A methionine offers its flexible, oily side chain from a strand of the target, a SWIM-type domain-containing protein from Claviceps. Just beyond it, a loop presents an aspartate, an asparagine and a tyrosine.

Target sequence: MRAYSLLAVLLPLVSANAHAQCDCQTWSEGGQWGYNRDLTHWICYHVLTNTASFMDNYGRCVATQSLIDGQGWEDLCVKYGTQEGYRAFDNKGNPIESGPLLKVGAATGHCPDRY

The starting design is a helical minibinder of 66 residues: DKERAALLRAIYLLIQAEEERDDLSEEGKKMYEEIKAMSEEEFDKRIENGEFSDEEFDLLVKEFFQ

Predicted complex (target, then binder):
Amino acid sequence: MRAYSLLAVLLPLVSANAHAQCDCQTWSEGGQWGYNRDLTHWICYHVLTNTASFMDNYGRCVATQSLIDGQGWEDLCVKYGTQEGYRAFDNKGNPIESGPLLKVGAATGHCPDRY
Amino acid sequence: DKERAALLRAIYLLIQAEEERDDLSEEGKKMYEEIKAMSEEEFDKRIENGEFSDEEFDLLVKEFFQ
């Protein structure tokens, strides 16, 4: 790879951290870090409603209209996992509206990409 | 069927965002070139018409999504 040109610096490189699929990893006291399906689903359903779709087979939020910004995704995992809260989903893919919102102790974003 | 369509659209978005790839199989590169040349409208019509075979879909997922 030749030296990175100033032209690439002048272009908006927000898409350089752009991903086709993302999920949330969370931790709560007394447990271990791990994949959190419901938080991932909630953000995809509630926040990325028109630009992404939650894929049951993969348990991830998949871009359908525009790629997902990786930093934005991580920020959403933190916001909805530790601050706003989220809902679990039933077998039909609908949020369970009864009961209190769920929260976790910590969260981070994970956007696997082979590129 | 809905999930398949979403994966195909995600692959389209990835292909349009890339400048070039060196890690594709020969079949993957051929599909990359064909899809890169398609408009979004053409690609969507192929999805709607079921014009991606199971073999083509599996290849695209393998090359671009995993």

All structures and effects on binding described here are computed, and none is measured. Every swap is made in the binder, on the best design so far, called the baseline.

## Mutant 1

With E to D at position 3 and L to A at position 7, predicted binding is improved. Both sit in helix 1. Binder D3 keeps the glutamate's hydrogen bonds to the backbone of target D56 and N57, while A7 still rests on target M55 but gives up Y58. Binder K2 gains a salt bridge to target D56 and a hydrogen bond to the F54 backbone. Shorter side chains may let the helix settle closer. Both swaps enter the baseline.

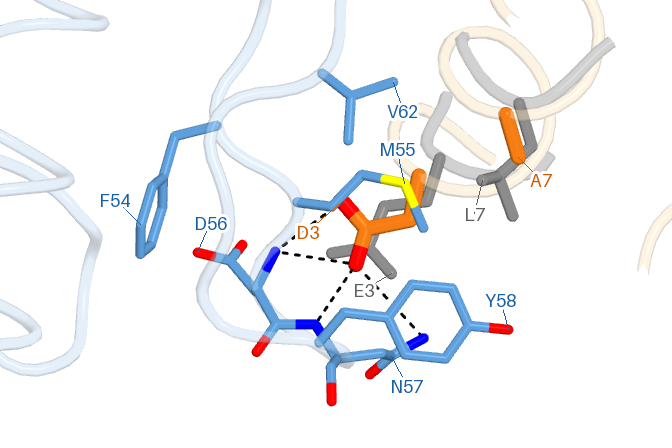
E to D at position 3 and L to A at position 7 near target M55, D56 and Y58, with old side chains gray, new ones orange and target residues blue. Throughout, dashed lines are the polar contacts of just the one model drawn; some don't hold up in repeat predictions, and the text doesn't count them.

## Mutant 2

E to D at position 18 leaves predicted binding essentially unchanged. Neither acid makes lasting contact with the target from this loop, and the baseline stays.

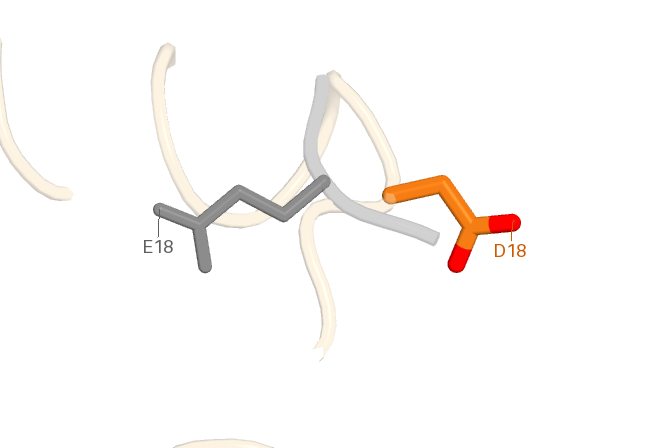
E to D at position 18, with no target residue near enough to draw.

## Mutant 3

D to E at position 3 with A to S at position 10 comes out behind in the prediction. In the baseline, D3 holds the target's D56 loop and A10 grazes target A20, V62 and A63. The mutant cannot be placed reliably, so its contacts offer no explanation.

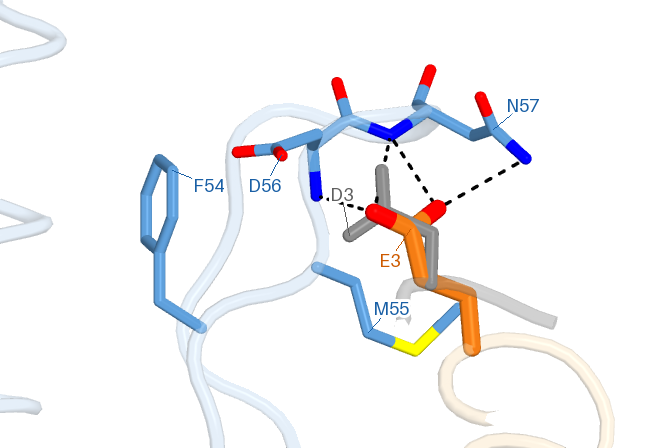
D to E at position 3 beside target M55, D56 and N57.

## Mutant 4

A to L at position 10 sharply reduces predicted binding. No dependable binding arrangement emerges. Leucine probably overfills the space that alanine occupies by target A20, V62 and A63.

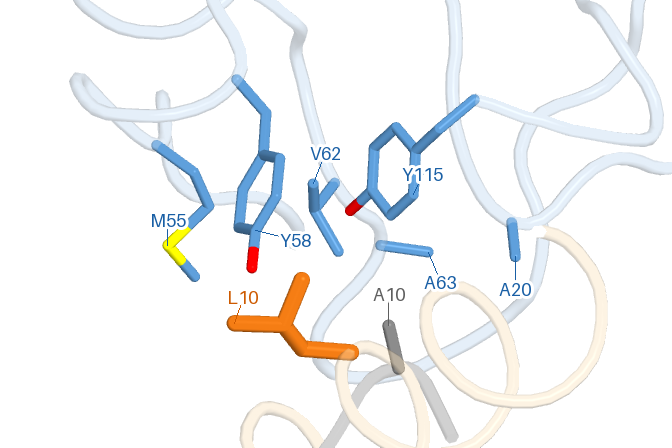
A to L at position 10 among target A20, V62 and A63.

## Mutant 5

K to A at position 2, D to E at position 3 and R to Y at position 21 together reduce predicted binding. Tyrosine removes a positive charge near target R114, but alanine cannot make lysine's salt bridge to target D56. With the placement uncertain, the three effects cannot be separated.

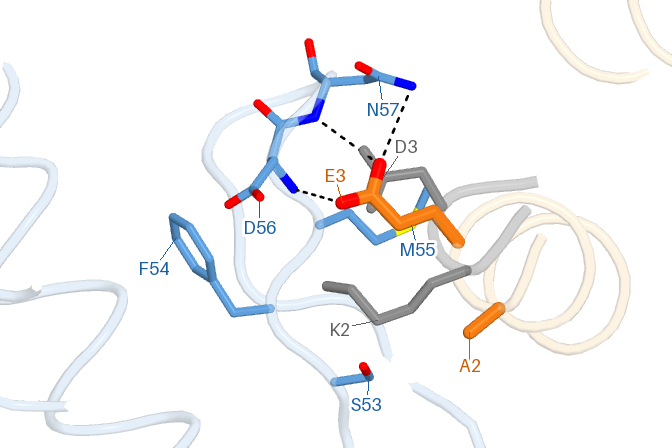
D to E at position 3 and K to A at position 2 near target F54, D56 and N57.

## Mutant 6

R to N at position 9 plus E to H at position 40 comes out about level in the prediction. Asparagine lies against target T64 as arginine does. Histidine, in helix 3, makes fuller contact with target Q65, but the pair brings no clear benefit and is not kept.

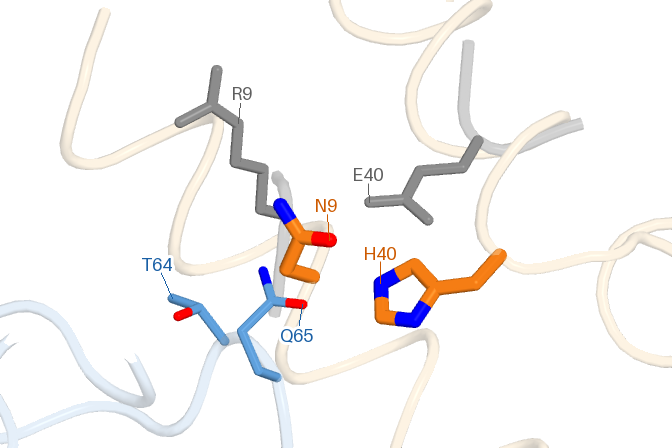
R to N at position 9 and E to H at position 40 by target T64 and Q65.

## Mutant 7

After A to N at position 6 and F to L at position 65, predicted binding is reduced. The baseline's F65, in helix 4, spans target Q21, M55, Y58 and V62. Leucine may cover less of this patch, and asparagine may crowd helix 1, though no reliable structure confirms either idea.

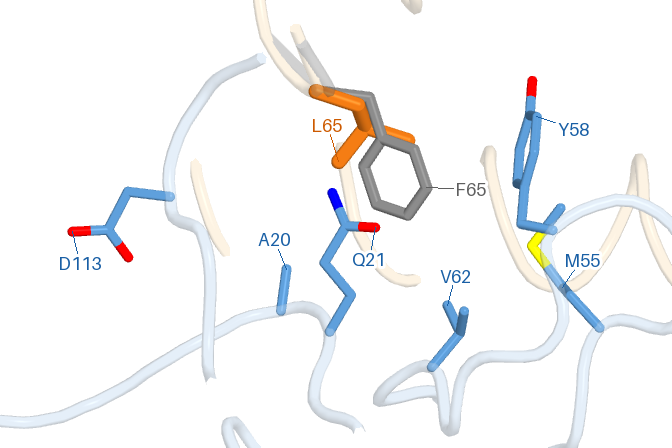
F to L at position 65, laid onto the earlier design's pose, near target Q21, M55, Y58 and V62.

## Mutant 8

L to T at position 14 with V to F at position 61 comes out ahead in the prediction. Leucine's packing against target A20 gives way to threonine's light touch on A20 and L67. In helix 4, phenylalanine settles against target Y58, which valine hardly reaches. Contact between the aromatic rings plausibly helps, but neither swap is tested alone. Both are carried forward.

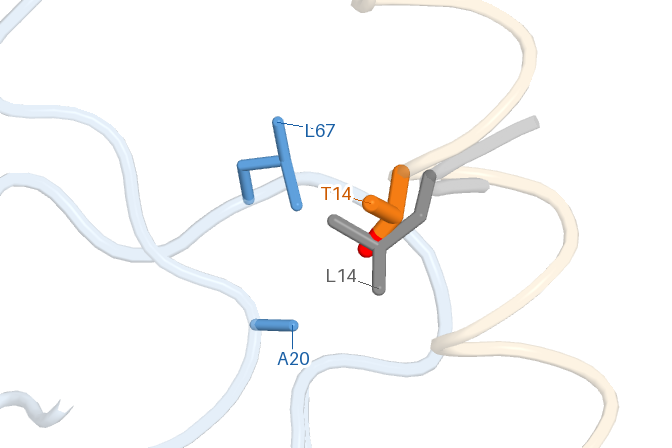
L to T at position 14 beside target A20 and L67.

## Mutant 9

A to L at position 6, F to S at position 65 and Q to W at position 66 put the mutant far behind in the prediction. Its placement is unresolved. Small, polar serine is presumably a poor substitute for a ring against target Y58 and V62, though the added bulk at the other two positions could also matter.

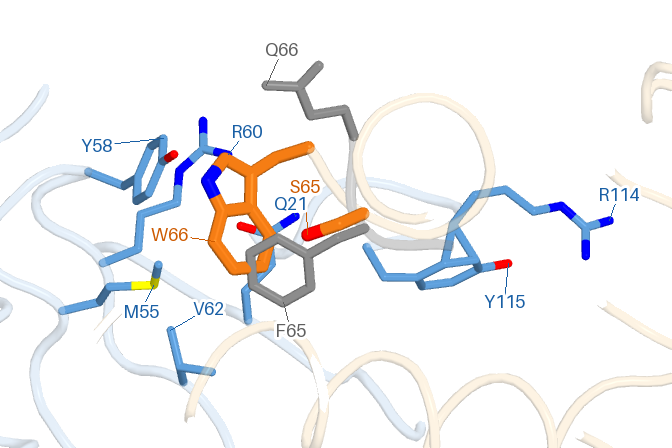
F to S at position 65 and Q to W at position 66 near target Q21, Y58, V62 and R114.

## Mutant 10

E to P at position 19 improves predicted binding. Neither residue holds on to the target, but binder E18 now leans on target Y115, and the backbone of binder Q66 hydrogen-bonds to target R114. Proline restricts the backbone and may steady this loop in a useful shape. It joins the baseline.

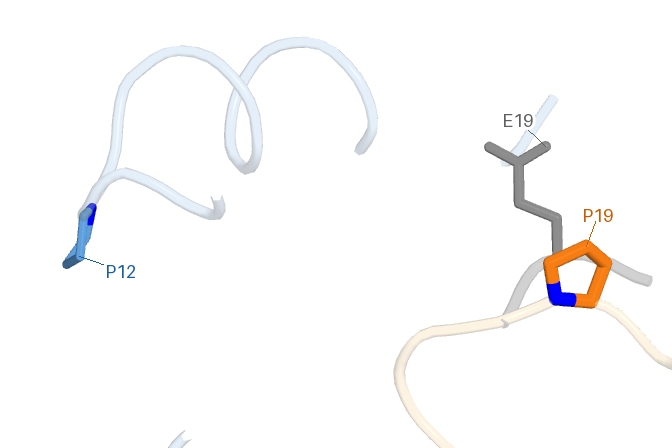
E to P at position 19, with target P12.

## Mutant 11

D to E at position 3, now alone, greatly reduces predicted binding. Glutamate touches more of the target's D56 and N57 loop, yet binder K2 loses its bonds to target F54 and D56, and binder F65 leaves target Y58. The extra methylene seems to hold the loop at the expense of the surrounding fit.

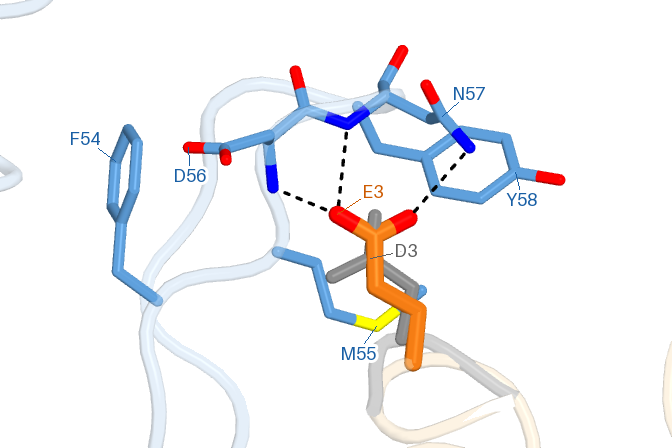
D to E at position 3 alongside target M55, D56, N57 and Y58.

## Mutant 12

A to W at position 6 comes out far behind in the prediction. Alanine skims target S53, M55 and V62 through T64, whereas tryptophan presses on S53 and T64. Binder R9 gains a hydrogen bond to the target T64 backbone, but binder K2 loses its bonds and D3 releases the target D56 backbone. The large ring likely wedges the start of helix 1 away.

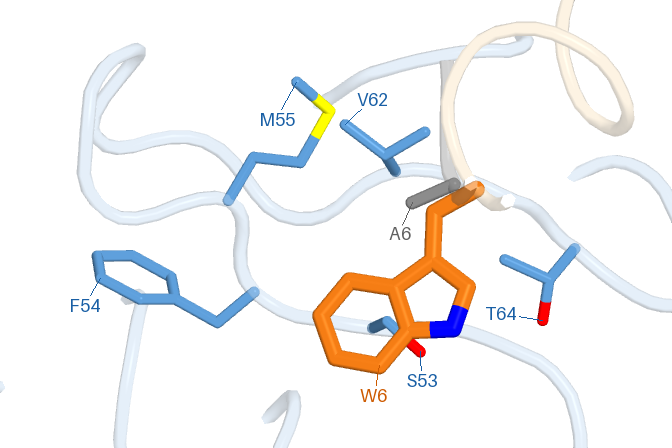
A to W at position 6 near target S53, M55 and T64.

## Mutant 13

With R to K at position 9 and E to D at position 18, predicted binding is reduced. Lysine keeps the contact with target T64. The shorter aspartate scarcely reaches target Y115, and binder Q66 loses its bond to target R114, which suggests a looser fit at this edge.

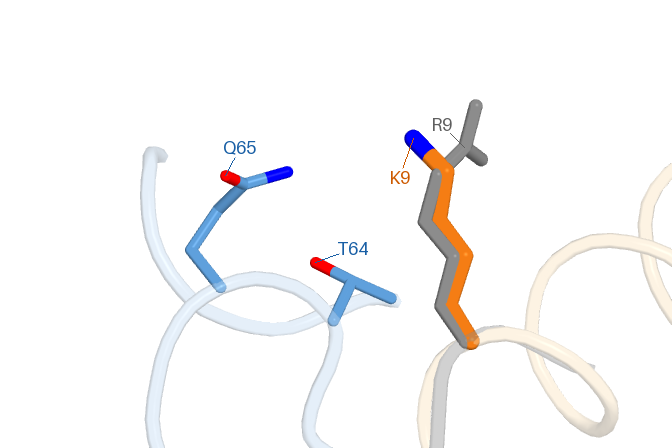
R to K at position 9 beside target T64 and Q65.

## Mutant 14

A to L at position 6, A to N at position 10 and E to A at position 18 come out behind in the prediction. Leucine meets target S53 and M55, asparagine hydrogen-bonds to target A20, Q21 and A63, and alanine retains contact with target Y115. However, binder K2 and D3 lose the same bonds as in mutant 12, again hinting that bulk under helix 1 displaces it.

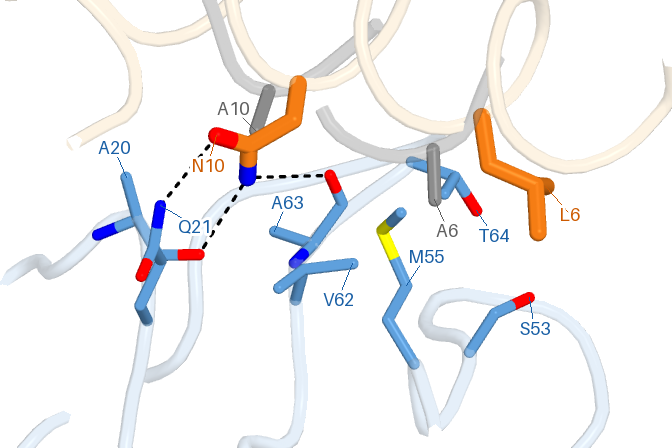
A to N at position 10 and A to L at position 6 near target A20, Q21, S53, M55 and A63.

## Mutant 15

A to S at position 10 reduces predicted binding. Serine hydrogen-bonds to the target A20 backbone, but the backbone-to-backbone bond with target A63 disappears, as does the link from binder Q66 to target R114. Even a hydroxyl appears enough to shift this close fit.

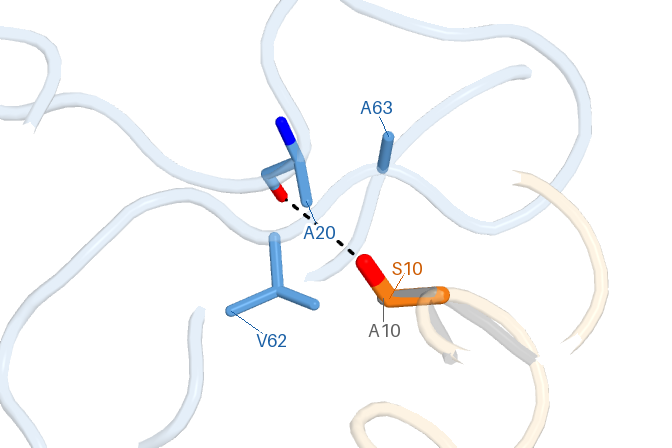
A to S at position 10 among target A20, V62 and A63.

## Mutant 16

L to K at position 13 with E to Q at position 18 falls far behind in the prediction. The baseline's L13 lies along target A63 through L67, and its E18 meets target Y115. Burying a charge in leucine's place is a likely cost, although the paired swaps and an unreliable structure leave this open.

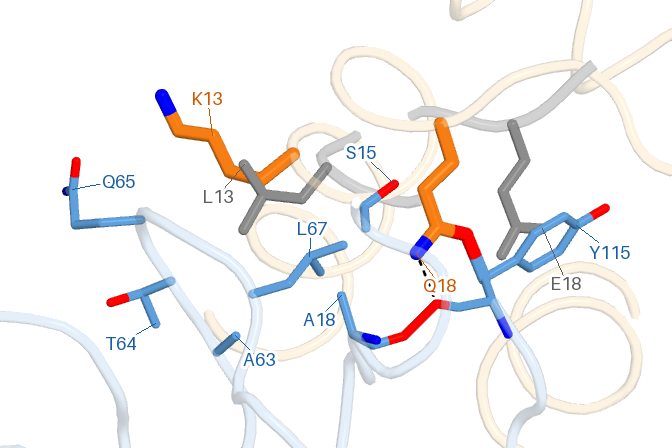
L to K at position 13 and E to Q at position 18 near target A63, L67 and Y115.

## Mutant 17

K to R at position 2, A to G at position 6 and R to F at position 9 strongly reduce predicted binding. The binder docks differently. Position 2 leaves target F54 and D56 to brush A16, glycine grazes target A20, L67 and Y115, and position 9 trades target T64 for A20 and Y115. Glycine may loosen the helix, but no single cause is isolated.

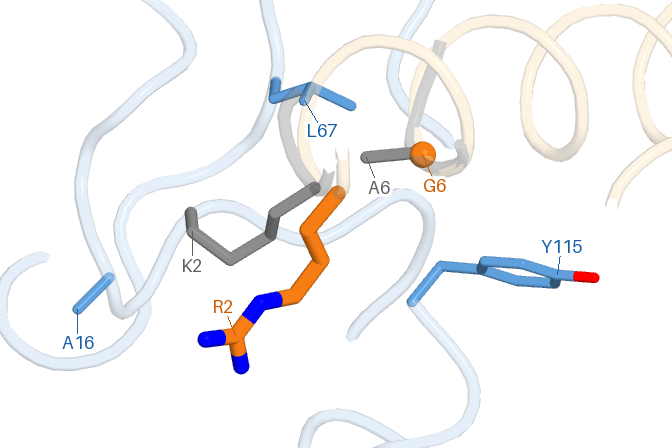
K to R at position 2 and A to G at position 6, with the old binder laid onto the new pose, near target A16, L67 and Y115.

## Mutant 18

K to Y at position 2, D to Y at position 3 and A to N at position 6 come out far behind in the prediction. There is no trustworthy complex to inspect. Bulky, neutral rings probably cannot reproduce the polar bonds to target F54, D56 and N57.

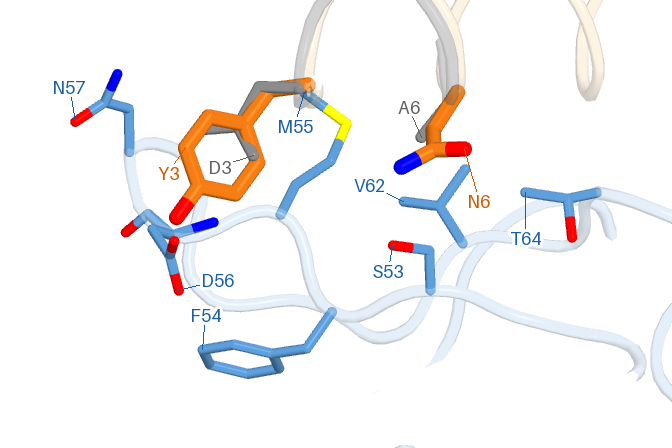
D to Y at position 3 and A to N at position 6, laid onto the earlier design's pose, near target M55, D56 and N57.

## Mutant 19

With R to K at position 9, E to D at position 18 and E to H at position 33, predicted binding is improved. Lysine stays on target T64, while position 18 exchanges packing on target Y115 for a salt bridge with R114. That target arginine also gains contact with binder T14 and no longer sits near the like charge of binder R21, though it loses its bond to binder Q66.

Only the histidine distinguishes this design from mutant 13. It sits in helix 2 with no lasting target contact, so how it reverses the outcome is unexplained. All three swaps are kept.

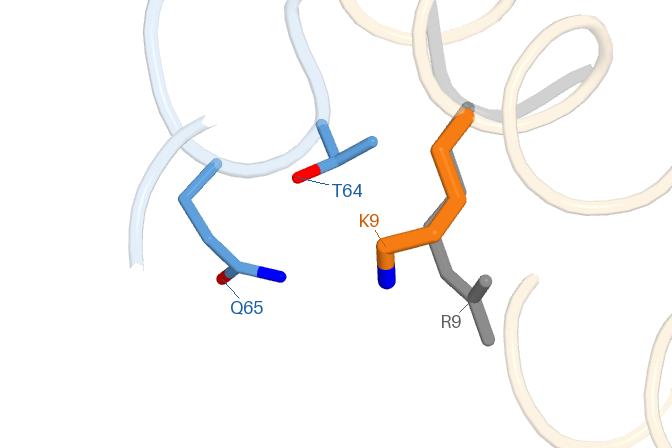
R to K at position 9 next to target T64 and Q65.

## The resulting design

Mutant 19 is the best overall, far ahead of the start in the prediction. It carries D3, A7, K9, T14, D18, P19, H33 and F61.

Final sequence: DKDRAAALKAIYLTIQADPERDDLSEEGKKMYHEIKAMSEEEFDKRIENGEFSDEEFDLLFKEFFQ

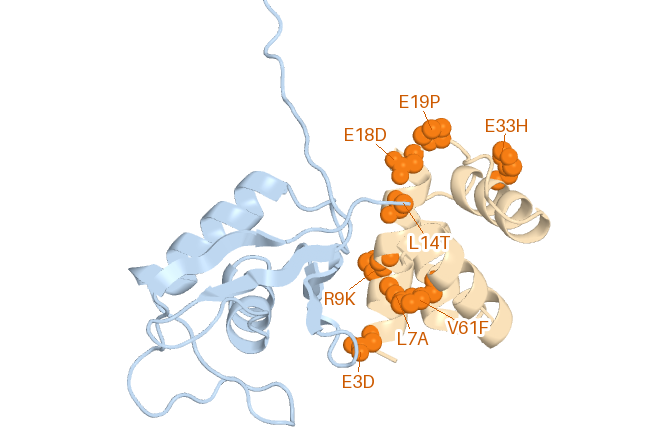
The whole final complex, with the target pale blue, the binder pale orange and side chains that differ from the start as orange spheres.

## What the target wants

The predictions favor a first helix that lies close to the target, with lysine at binder position 2 and a short aspartate at 3 bonding to target F54, D56 and N57. They favor alanine at 6 and 10, where room appears scarce, and the best design also has alanine at 7 against target M55. Hydrophobic cover comes from binder L13 along target A63 through L67, and from binder F61 and F65 around target Y58. In the binder loop, proline at 19 is favored, while aspartate at 18 pairs with target R114 only in the design that also has H33.

The predictions argue against glutamate at 3, a bulky residue at 6, and a larger or polar one at 10. On the weaker evidence of combined swaps, they also discourage replacing binder K2, placing a charge at 13 or removing the ring at 65. Extra local contacts do not improve predicted binding when they cost the polar bonds at the start of helix 1.